# Designing a Nanobody Against the Twitching Motility Protein PilT

The target is the twitching motility protein PilT from a Clostridia bacterium.

Target sequence: MLHLIYGAKGSGKTGKIIDMANDMVGKSDGEVVFLTDTDRYTFKLHYNIRLVNVKEYFIETPGALGGFIGGIMASNADVSHIYIDGIHRMTNMHFDDMEEFFEELDKIGKAHKVELVLTISSDVLPEYMHKYTLERA

Starting nanobody: QVQLQESGGGLVQSGGSLRLSCAASRNISSFRFVGWYRQAPGNQRELVASILRNGSIYYVDSVKGRFTISRDIAENTVYLQMNSLNPEDTAVYYCKGSLLEGGRRNRYWGKGTQVTVSS

Computed backbone of the complex, before any changes:
């Protein structure tokens, strides 16, 4: 199931998702992966978390990001949780235009029993997002 | 094929100690995760302590400083040393292991061992 942490820039979303990932490391019987578009947070994350900077892999569109996430799951059956900060910056697309991306991400996460937690940089969410688990930052 | 067997439970007075053992039928170093869980009557099963393949250890707050998880690779066994026991520690204790087999993450549970702490 998708879990969306939302709020305007500066609302504490990044700090919240980092704390959630760090808290999960000891509790999860699977691998925890954290996707970001910056190296800025390297020292804030627990060393058992697999940190991936998507900019190193030419990820610039929703399709490329979706394929990359699918590839992580396909190549590593130990993954239980993926935390993603910076979806907007990774995809260069407004959330209003990303309904299909989130639908496909929800499907693949359910199929592989992987929990997906994402930050959304907006105070106002499109209606299609209301069916997911929402948490205001 | 993979079997986990707990032992070391029993009746002990408050303030006492017990050491639980979880013996694996397969090389314990192949498990990504080994965890001790407990379940008291009327409650859900809760994680108490875990140890990862790389040696990283987790404890729930209520047992920090009193319980110690460890493993002996040569004996294929994970231990839970429980000191300063109190009646609230009374539960069935379960060992859980997870590992990757044939590209799938498989999870195995032992049958449990009873720990009872009397006043």
């Amino acid at each position: 199931m998708l879990h969306l942490i939302y709020g305007a820039k500066g609302s504490g979303k990044t700090g919240k998702i980092i704390d959630m990932a760090n808290d999960m490391v000891g509790k999860s019987d699977g691998e925890v992966v954290f996707l970001t578009d910056t190296d800025r947070y390297t020292f804030k994350l627990h060393y058992n978390i697999r940190l991936v900077n998507v900019k190193e892999y030419f990820i610039e569109t929703p399709g490329a990001l979706g394929g990359f996430i699918g590839g992580i799951m396909a190549s590593n059956a130990d993954v239980s949780h993926i935390y993603i900060d910076g979806i907007h910056r990774m995809t260069n697309m407004h959330f209003d235009d990303m309904e299909e991306f989130f639908e496909e991400l929800d499907k693949i996460g359910k199929a592989h029993k992987v929990e997906l937690v994402l930050t959304i940089s907006s105070d106002v969410l499109p209606e299609y997002m209301h069916k997911y688990t929402l948490e205001r930052a | 094929q993979v079997q986990l067997q707990e032992s070391g439970g029993g009746l002990v007075q408050s303030g006492g100690s017990l050491r639980l053992s979880c013996a694996a039928s397969r090389n314990i170093s192949s498990f990504r995760f080994v965890g001790w869980y407990r379940q008291a009557p009327g409650n859900q099963r809760e994680l108490v302590a875990s140890i990862l393949r790389n040696g990283s250890i987790y404890y729930v707050d209520s047992v920090k400083g009193r319980f110690t998880i460890s493993r002996d690779i040569a004996e294929n066994t994970v231990y839970l040393q429980m000191n300063s026991l109190n009646p609230e520690d009374t539960a069935v204790y379960y060992c859980k292991g997870s590992l990757l087999e044939g590209g799938r993450r498989n999870r195995y549970w032992g049958k449990g061992t009873q720990v009872t702490v009397s006043s």

Every structure and every verdict on binding given here is computed by prediction; none has been measured.

## The three binding loops

Trial 1 combines F33I in CDR1, N54D in CDR2 and R105F in CDR3, counting residues sequentially along the chain. Predicted affinity is lower than for the starting design, which therefore remains the template. The model settles on no binding arrangement before or after the change, so there are no contacts to explain the drop. In chemical terms, the mutations trim an aromatic side chain, add a negative charge and replace a positive charge with an aromatic ring, and their effects cannot be separated.

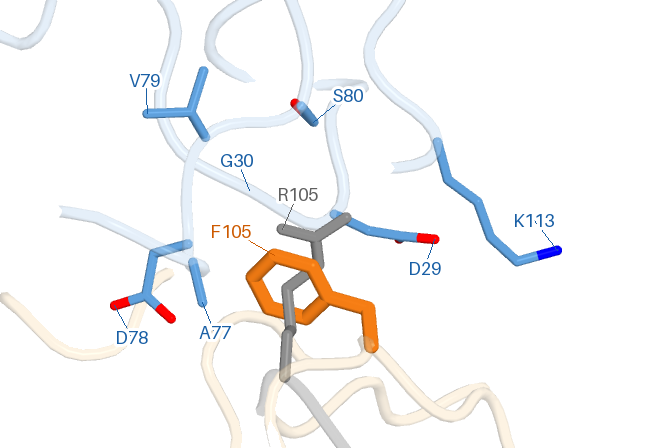
Close-up of R105F, with the old side chain gray, the new one orange and the target's residues blue, including Asp29, Ala77 and Asp78. In every panel, a dashed line is a polar contact in that particular model; only those that persist from model to model count as bonds in the text.

Trial 2 places K96Y and R107H together in CDR3. The variant is less likely to bind, by the model, and the template stays as it was. Again no reliable arrangement is available for either design. Both mutations reduce positive charge, which may matter, but no contact confirms it.

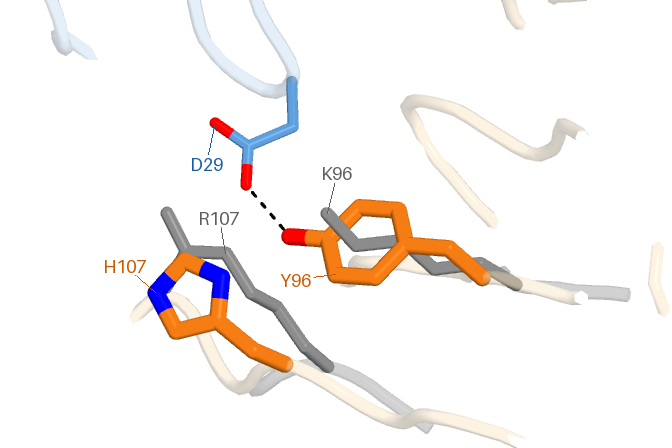
Close-up of K96Y and R107H, with the target's Asp29.

Trial 3 makes a single mutation in CDR2, N54L. Predicted affinity is essentially unchanged, and the mutation is not carried forward. Leucine exchanges a polar side chain for a greasy one of similar size. Without a settled arrangement, the contacts cannot say why this makes so little difference.

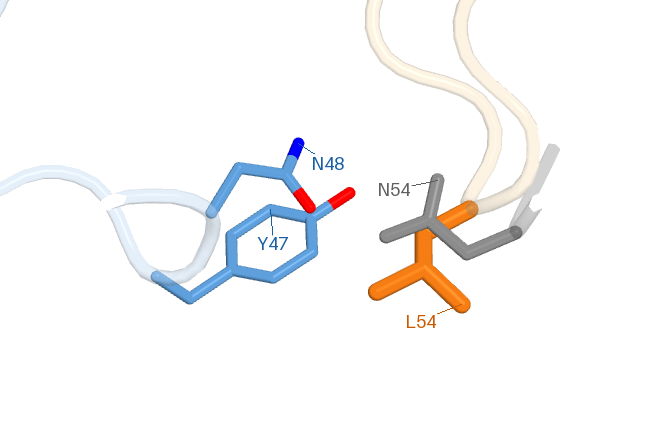
Close-up of N54L, with the target's Tyr47 and Asn48.

Trial 4 joins S50L in CDR2 to G103Y and R105M in CDR3. The result is predicted to bind worse than the template, which is kept. All three side chains become larger or greasier, and one positive charge disappears. The prediction places neither design firmly on the target, so the cause remains open.

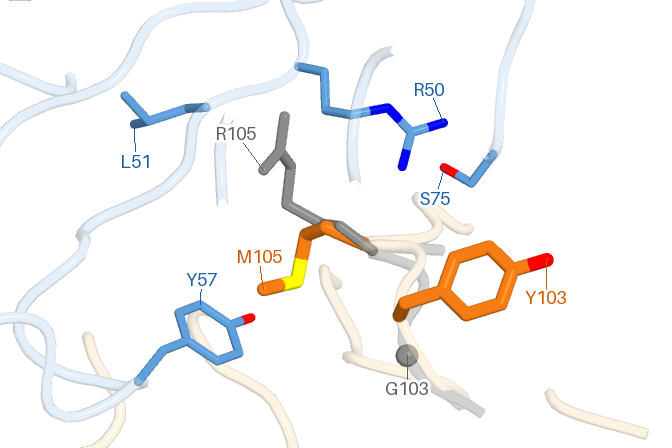
Close-up of G103Y and R105M, with the old binder laid onto the new pose and the target's Arg50, Leu51, Tyr57 and Ser75.

## CDR2 and its neighbors

Trial 5 tests S56Y alone, in CDR2. Predicted affinity increases greatly, and the mutation enters the template. A binding arrangement now emerges, in which the binder's Tyr56 lies against the target's Val25, Gly26 and His46. A likely reason is that tyrosine offers a broad aromatic surface where serine offers very little.

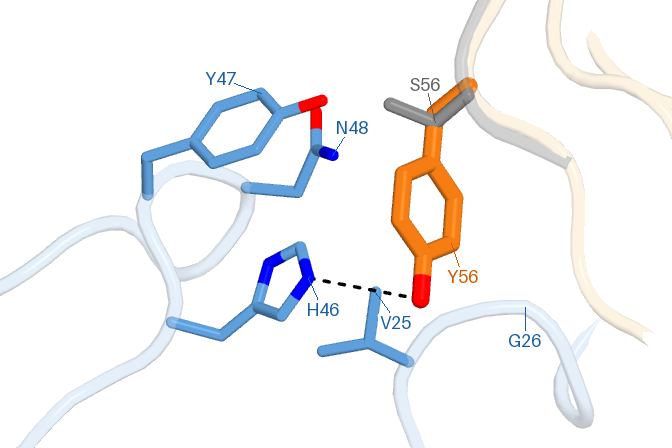
Close-up of S56Y, with the target's Val25, Gly26, His46, Tyr47 and Asn48.

Trial 6 changes all three loops at once, with F33D, S50T and S98R. The variant is predicted to bind far worse, so the template is unchanged. In the template, the binder's Phe33 rests on the target's Ser28 and Asp29, Ser50 hydrogen-bonds to the backbone of Gly26, and Ser98 both touches Asp29 and hydrogen-bonds to its backbone. No dependable arrangement survives the changes. Asp33 probably contributes by setting a negative charge near the target's Asp29, though the trial cannot isolate it.

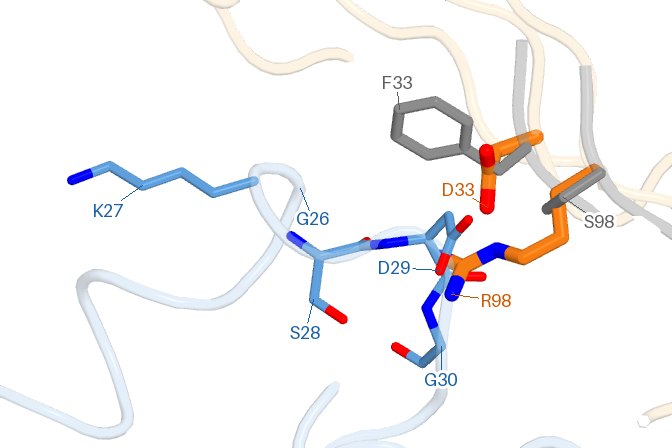
Close-up of F33D and S98R, with the variant laid onto the earlier design's pose and the target's Gly26, Ser28 and Asp29.

Trial 7 pairs Y58V in CDR2 with R107M in CDR3. By the model, this version is less likely to bind, and neither mutation is kept. The template's Tyr58 covers the target's Gly26 and Lys27, whereas Val58 reaches only Gly26. Met107 still touches Asp29 but loses the salt bridge that Arg107 makes with it. Elsewhere, the binder's Arg105 gives up a hydrogen bond to the backbone of Val79. The lost aromatic surface and the lost charge pairing both plausibly contribute.

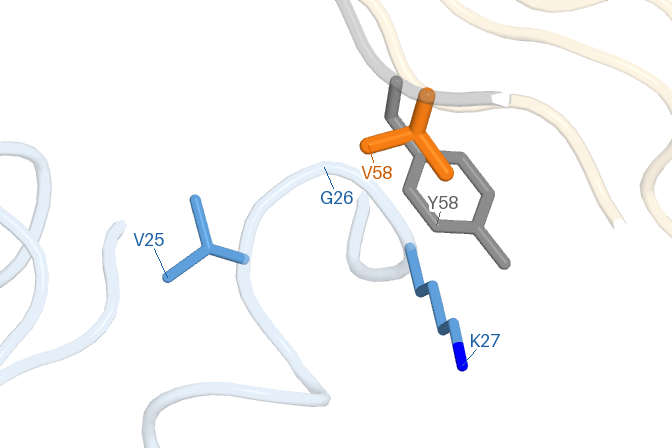
Close-up of Y58V, with the target's Val25, Gly26 and Lys27.

## CDR3 and the support from CDR2

Trial 8 brings together L52R in CDR2 with S98A and R105F in CDR3. Predicted affinity is higher, and all three mutations join the template. The former Leu52 has no steady contact with the target, while Arg52 hydrogen-bonds to the backbone of Val25, Ser28 and Gly30. Ala98 gives up serine's hydrogen bond to the backbone of Asp29 and keeps only a marginal contact there.

At position 105, arginine's salt bridge with Asp29 and its hydrogen bonds to the backbone of Asp78 and Val79 give way to phenylalanine's contacts with Asp29, Gly30, Ala77 and Asp78. The binder's Arg32 and Leu100 also lose contact with Asp78. The new bonds from Arg52 may outweigh these losses, but the three mutations are not tested apart.

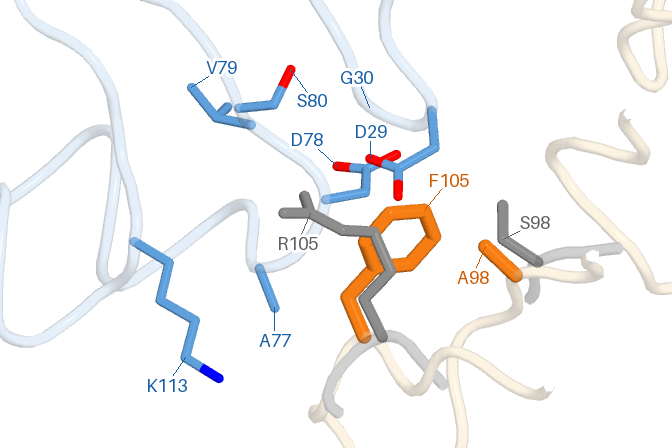
Close-up of S98A and R105F, with the target's Asp29, Gly30, Ala77, Asp78 and Val79.

Trial 9 returns to CDR2 with S50Y and R52H. The pair is predicted to bind far worse, and the template stands. At stake are the hydrogen bond from Ser50 to the backbone of Gly26 and those from Arg52 to the backbone of Val25, Ser28 and Gly30; the variant has no reliable arrangement to replace them. One possible cause is that tyrosine is too bulky for the place serine occupies.

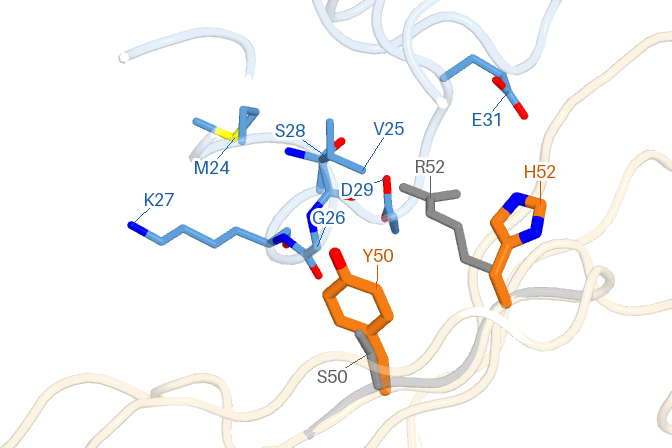
Close-up of S50Y and R52H, with the variant laid onto the earlier design's pose and the target's Val25, Gly26, Ser28 and Asp29.

Trial 10 isolates Y58Q in CDR2. Predicted affinity falls sharply, and Tyr58 is retained. This residue lies over the target's Gly26 and Lys27, and replacing it leaves the model without a trustworthy arrangement. Glutamine is polar and fairly long but has no aromatic ring, which suggests that the ring matters here.

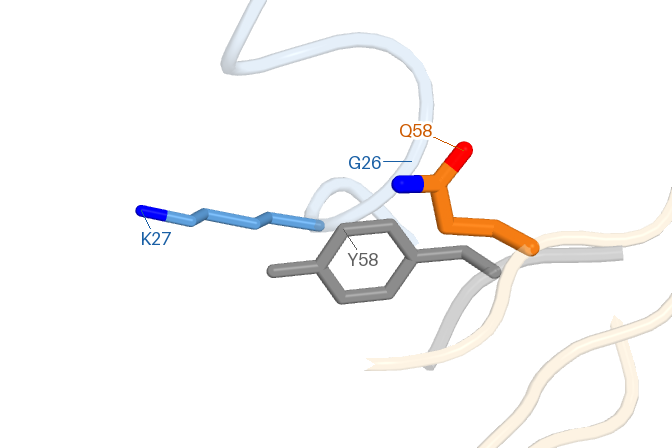
Close-up of Y58Q, with the target's Gly26 and Lys27.

Trial 11 alters CDR2 and CDR3 through R52H, F105N and R107F. The variant is much less likely to bind, by the model, and the template does not change. The template's Arg52 holds the backbone of Val25, Ser28 and Gly30, Phe105 covers Asp29, Gly30, Ala77 and Asp78, and Arg107 forms a salt bridge with Asp29. None of these contacts can be placed with confidence afterward. Losing the positive charge opposite Asp29 is one plausible cause among three mutations.

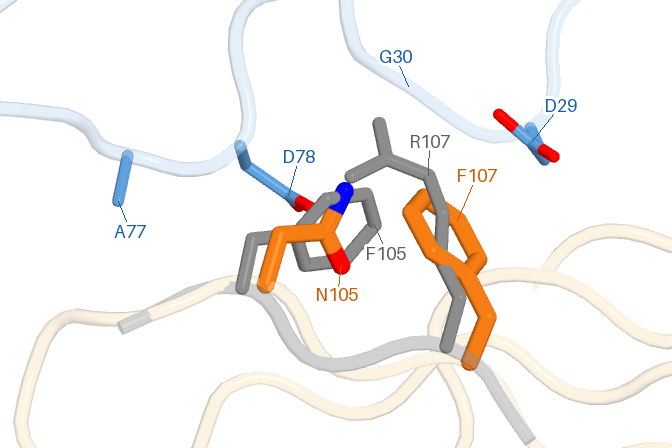
Close-up of F105N and R107F, with the target's Asp29, Gly30, Ala77 and Asp78.

Trial 12 sets K96R beside F105I in CDR3. Predicted affinity is far lower, and both original residues stay. The template's Lys96 touches the target's Asp29 and forms a salt bridge with it, next to the broad contact made by Phe105. Arginine keeps the positive charge, so loss of charge cannot be the explanation. Isoleucine's lack of an aromatic ring may be, although the two mutations are not separated.

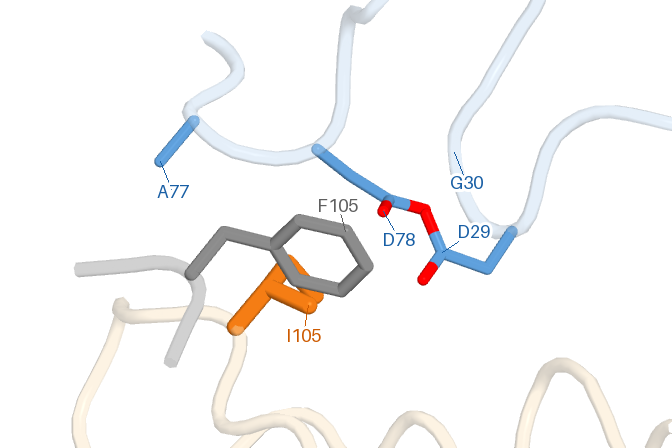
Close-up of F105I, with the target's Asp29, Gly30, Ala77 and Asp78.

## CDR1 and the adjoining loops

Trial 13 makes one mutation in CDR1, F33V. The variant is predicted to bind worse, and Phe33 stays in the template. Phenylalanine touches the target's Ser28 and Asp29, but the smaller valine reaches only Asp29. The binder's Ser50 also loses its hydrogen bond to the backbone of Gly26, and Lys96 no longer contacts Asp29 closely. The reduced size of the side chain probably accounts for part of the loss.

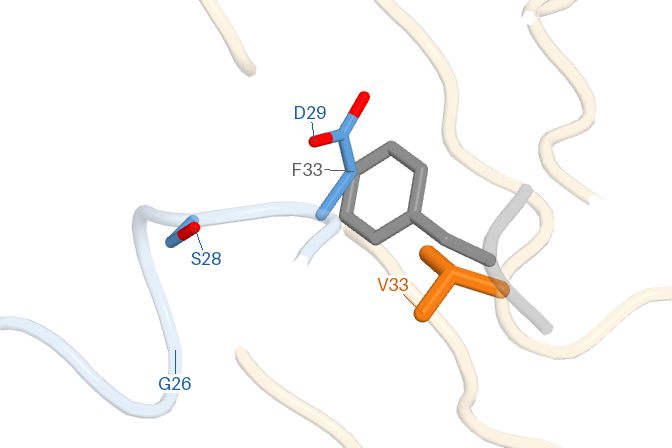
Close-up of F33V, with the target's Gly26, Ser28 and Asp29.

Trial 14 spans the loops with R32W, Y58R and G103A. Predicted affinity decreases greatly, leaving the template intact. The mutations remove Arg32, which forms a salt bridge with the target's Asp78, and Tyr58, which covers Gly26 and Lys27; Gly103 makes only a slight contact with Ala77. No firm arrangement remains. The loss of the aromatic ring at position 58 is a likely contributor, consistent with the result of Y58Q alone.

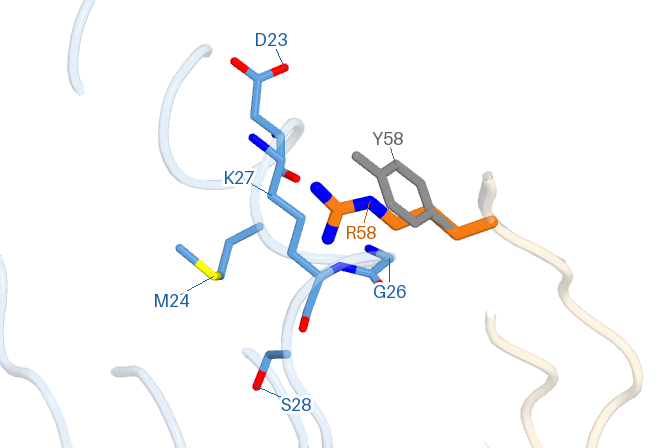
Close-up of Y58R, with the variant laid onto the earlier design's pose and the target's Asp23, Gly26, Lys27 and Ser28.

Trial 15 examines L100Y alone, in CDR3. By the model it is less likely to bind, and the template keeps Leu100. Locally, the mutation seems to add contacts: leucine touches the target's Ala77, while tyrosine also touches Asp78 and hydrogen-bonds to its side chain and to the backbone of both residues. Yet the binder's Lys96 and Phe105 lose contact with Asp29, and Phe105 also leaves Gly30. The bulkier tyrosine may displace these neighbors.

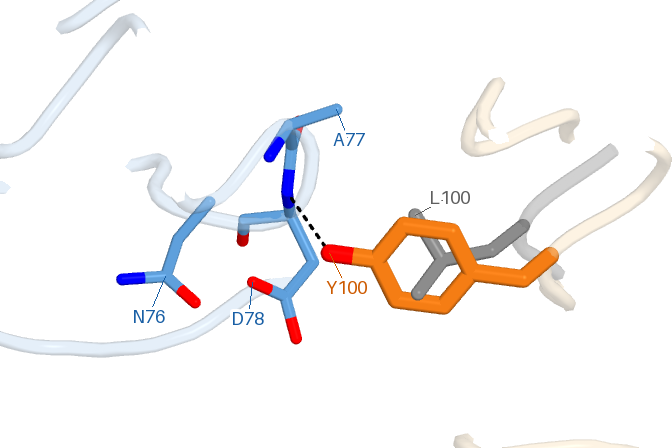
Close-up of L100Y, with the target's Asn76, Ala77 and Asp78.

Trial 16 changes two adjacent CDR1 residues, with R32K and F33Q. The pair is predicted to bind better, and both mutations enter the template. Arg32 has a salt bridge with the target's Asp78; Lys32 has one with Asp78 and another with Glu31, and also touches Gly30. Gln33 exchanges phenylalanine's contact with Ser28 for hydrogen bonds to the backbone of Gly26 and Ser28, while touching Gly26 and Asp29. In CDR3, Ala98 now rests on Asp29 and Leu100 on Asp78. The added charge pairing and polar contacts probably help, in shares that cannot be assigned.

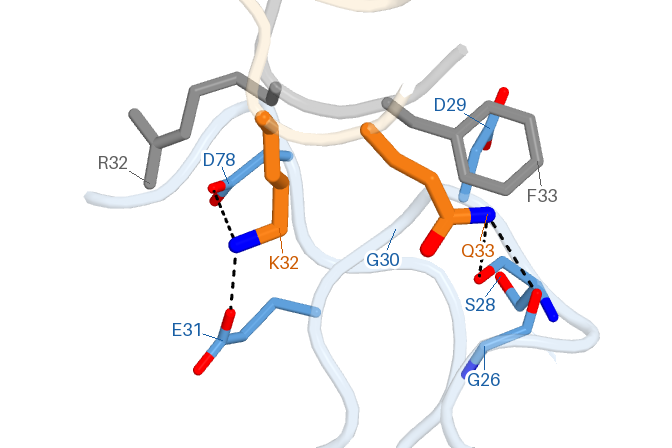
Close-up of R32K and F33Q, with the target's Gly26, Ser28, Gly30, Glu31 and Asp78.

## CDR2 and CDR3 together

Trial 17 couples Y58D in CDR2 with L100A in CDR3. The variant is predicted to bind far worse, and the template is kept. Tyr58 contacts the target's Gly26 and Lys27, and Leu100 contacts Ala77 and Asp78; the model finds no reliable substitute for either. Both mutations shrink the side chain, which probably leaves less surface to bury.

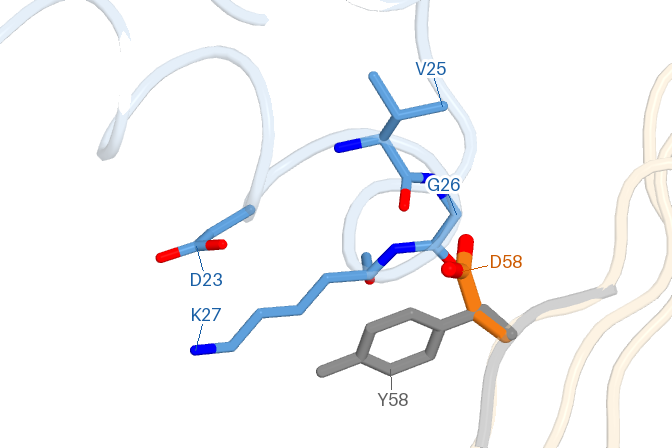
Close-up of Y58D, with the variant laid onto the earlier design's pose and the target's Asp23, Val25, Gly26 and Lys27.

Trial 18 combines S50Y and Y58D in CDR2 with F105L in CDR3. Predicted affinity is again much lower, and none of the mutations is adopted. They replace Ser50, which hydrogen-bonds to the backbone of Gly26, Tyr58, which covers Gly26 and Lys27, and Phe105, which spans Asp29, Gly30, Ala77 and Asp78. With no settled arrangement and three mutations, the blame cannot be divided, but two aromatic contacts are lost at once.

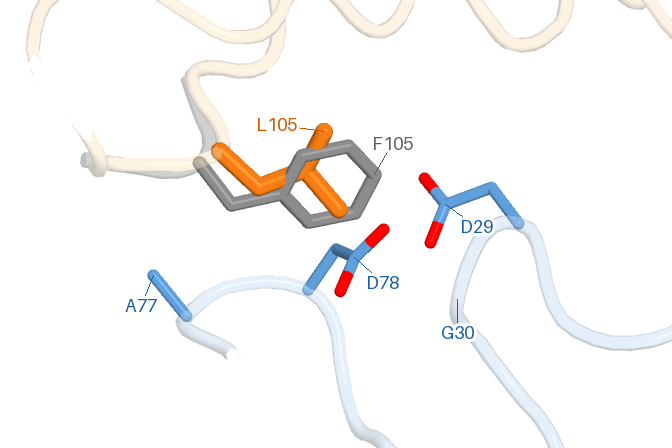
Close-up of F105L, with the variant laid onto the earlier design's pose and the target's Asp29, Gly30, Ala77 and Asp78.

## The final complex

The best design overall is the template from trial 16. It carries R32K, F33Q, L52R, S56Y, S98A and R105F, and is predicted to bind far better than the starting nanobody.

Final design: QVQLQESGGGLVQSGGSLRLSCAASRNISSFKQVGWYRQAPGNQRELVASIRRNGYIYYVDSVKGRFTISRDIAENTVYLQMNSLNPEDTAVYYCKGALLEGGRFNRYWGKGTQVTVSS

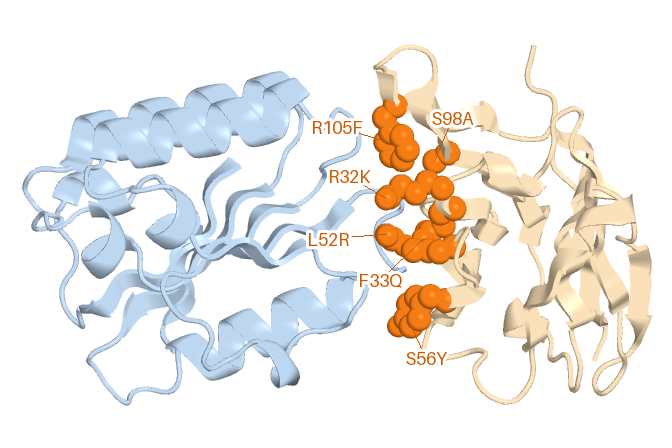
The whole final complex, with the target pale blue, the binder pale orange and the side chains that differ from the start shown as orange spheres.

## What this target wants from a binder

The predictions favor a binder that grips the target's loop from Val25 to Gly30 and extends to His46, Ala77 and Asp78.

In CDR2, they favor aromatic side chains at positions 56 and 58. S56Y brings a large gain by itself, and Y58Q a large loss by itself; valine, arginine and aspartate at position 58 also appear only in variants that do worse. Small Ser50 and long, polar Arg52 suit the backbone of the target loop. Threonine, leucine and tyrosine at position 50, and histidine at position 52, are best avoided, though each is tested only alongside other mutations. Asn54 hydrogen-bonds to the target's Asn48 in the final design, but N54L changes little in the starting design, so its importance is uncertain.

In CDR3, the predictions favor positive charge at positions 96 and 107, where Lys96 and Arg107 both pair with Asp29. K96R fails alongside F105I, so charge alone may not suffice at position 96. Phe105 supplies a broad aromatic contact, and its replacements by asparagine, isoleucine and leucine all occur in failing combinations. Leu100 is preferable to tyrosine, which does worse when tested alone; alanine there is less certain, having been tested only with Y58D. A small residue seems suitable at position 98, where arginine appears only in a failing combination.

In CDR1, the best prediction pairs Lys32, facing Glu31 and Asp78, with polar Gln33. Valine at position 33 is worse than phenylalanine when tested alone, while isoleucine and aspartate do poorly in combinations. The broader lesson is to match the target's acidic residues with positive charge, cover its loop with well-placed aromatic rings, and check that a new local contact does not cost others nearby.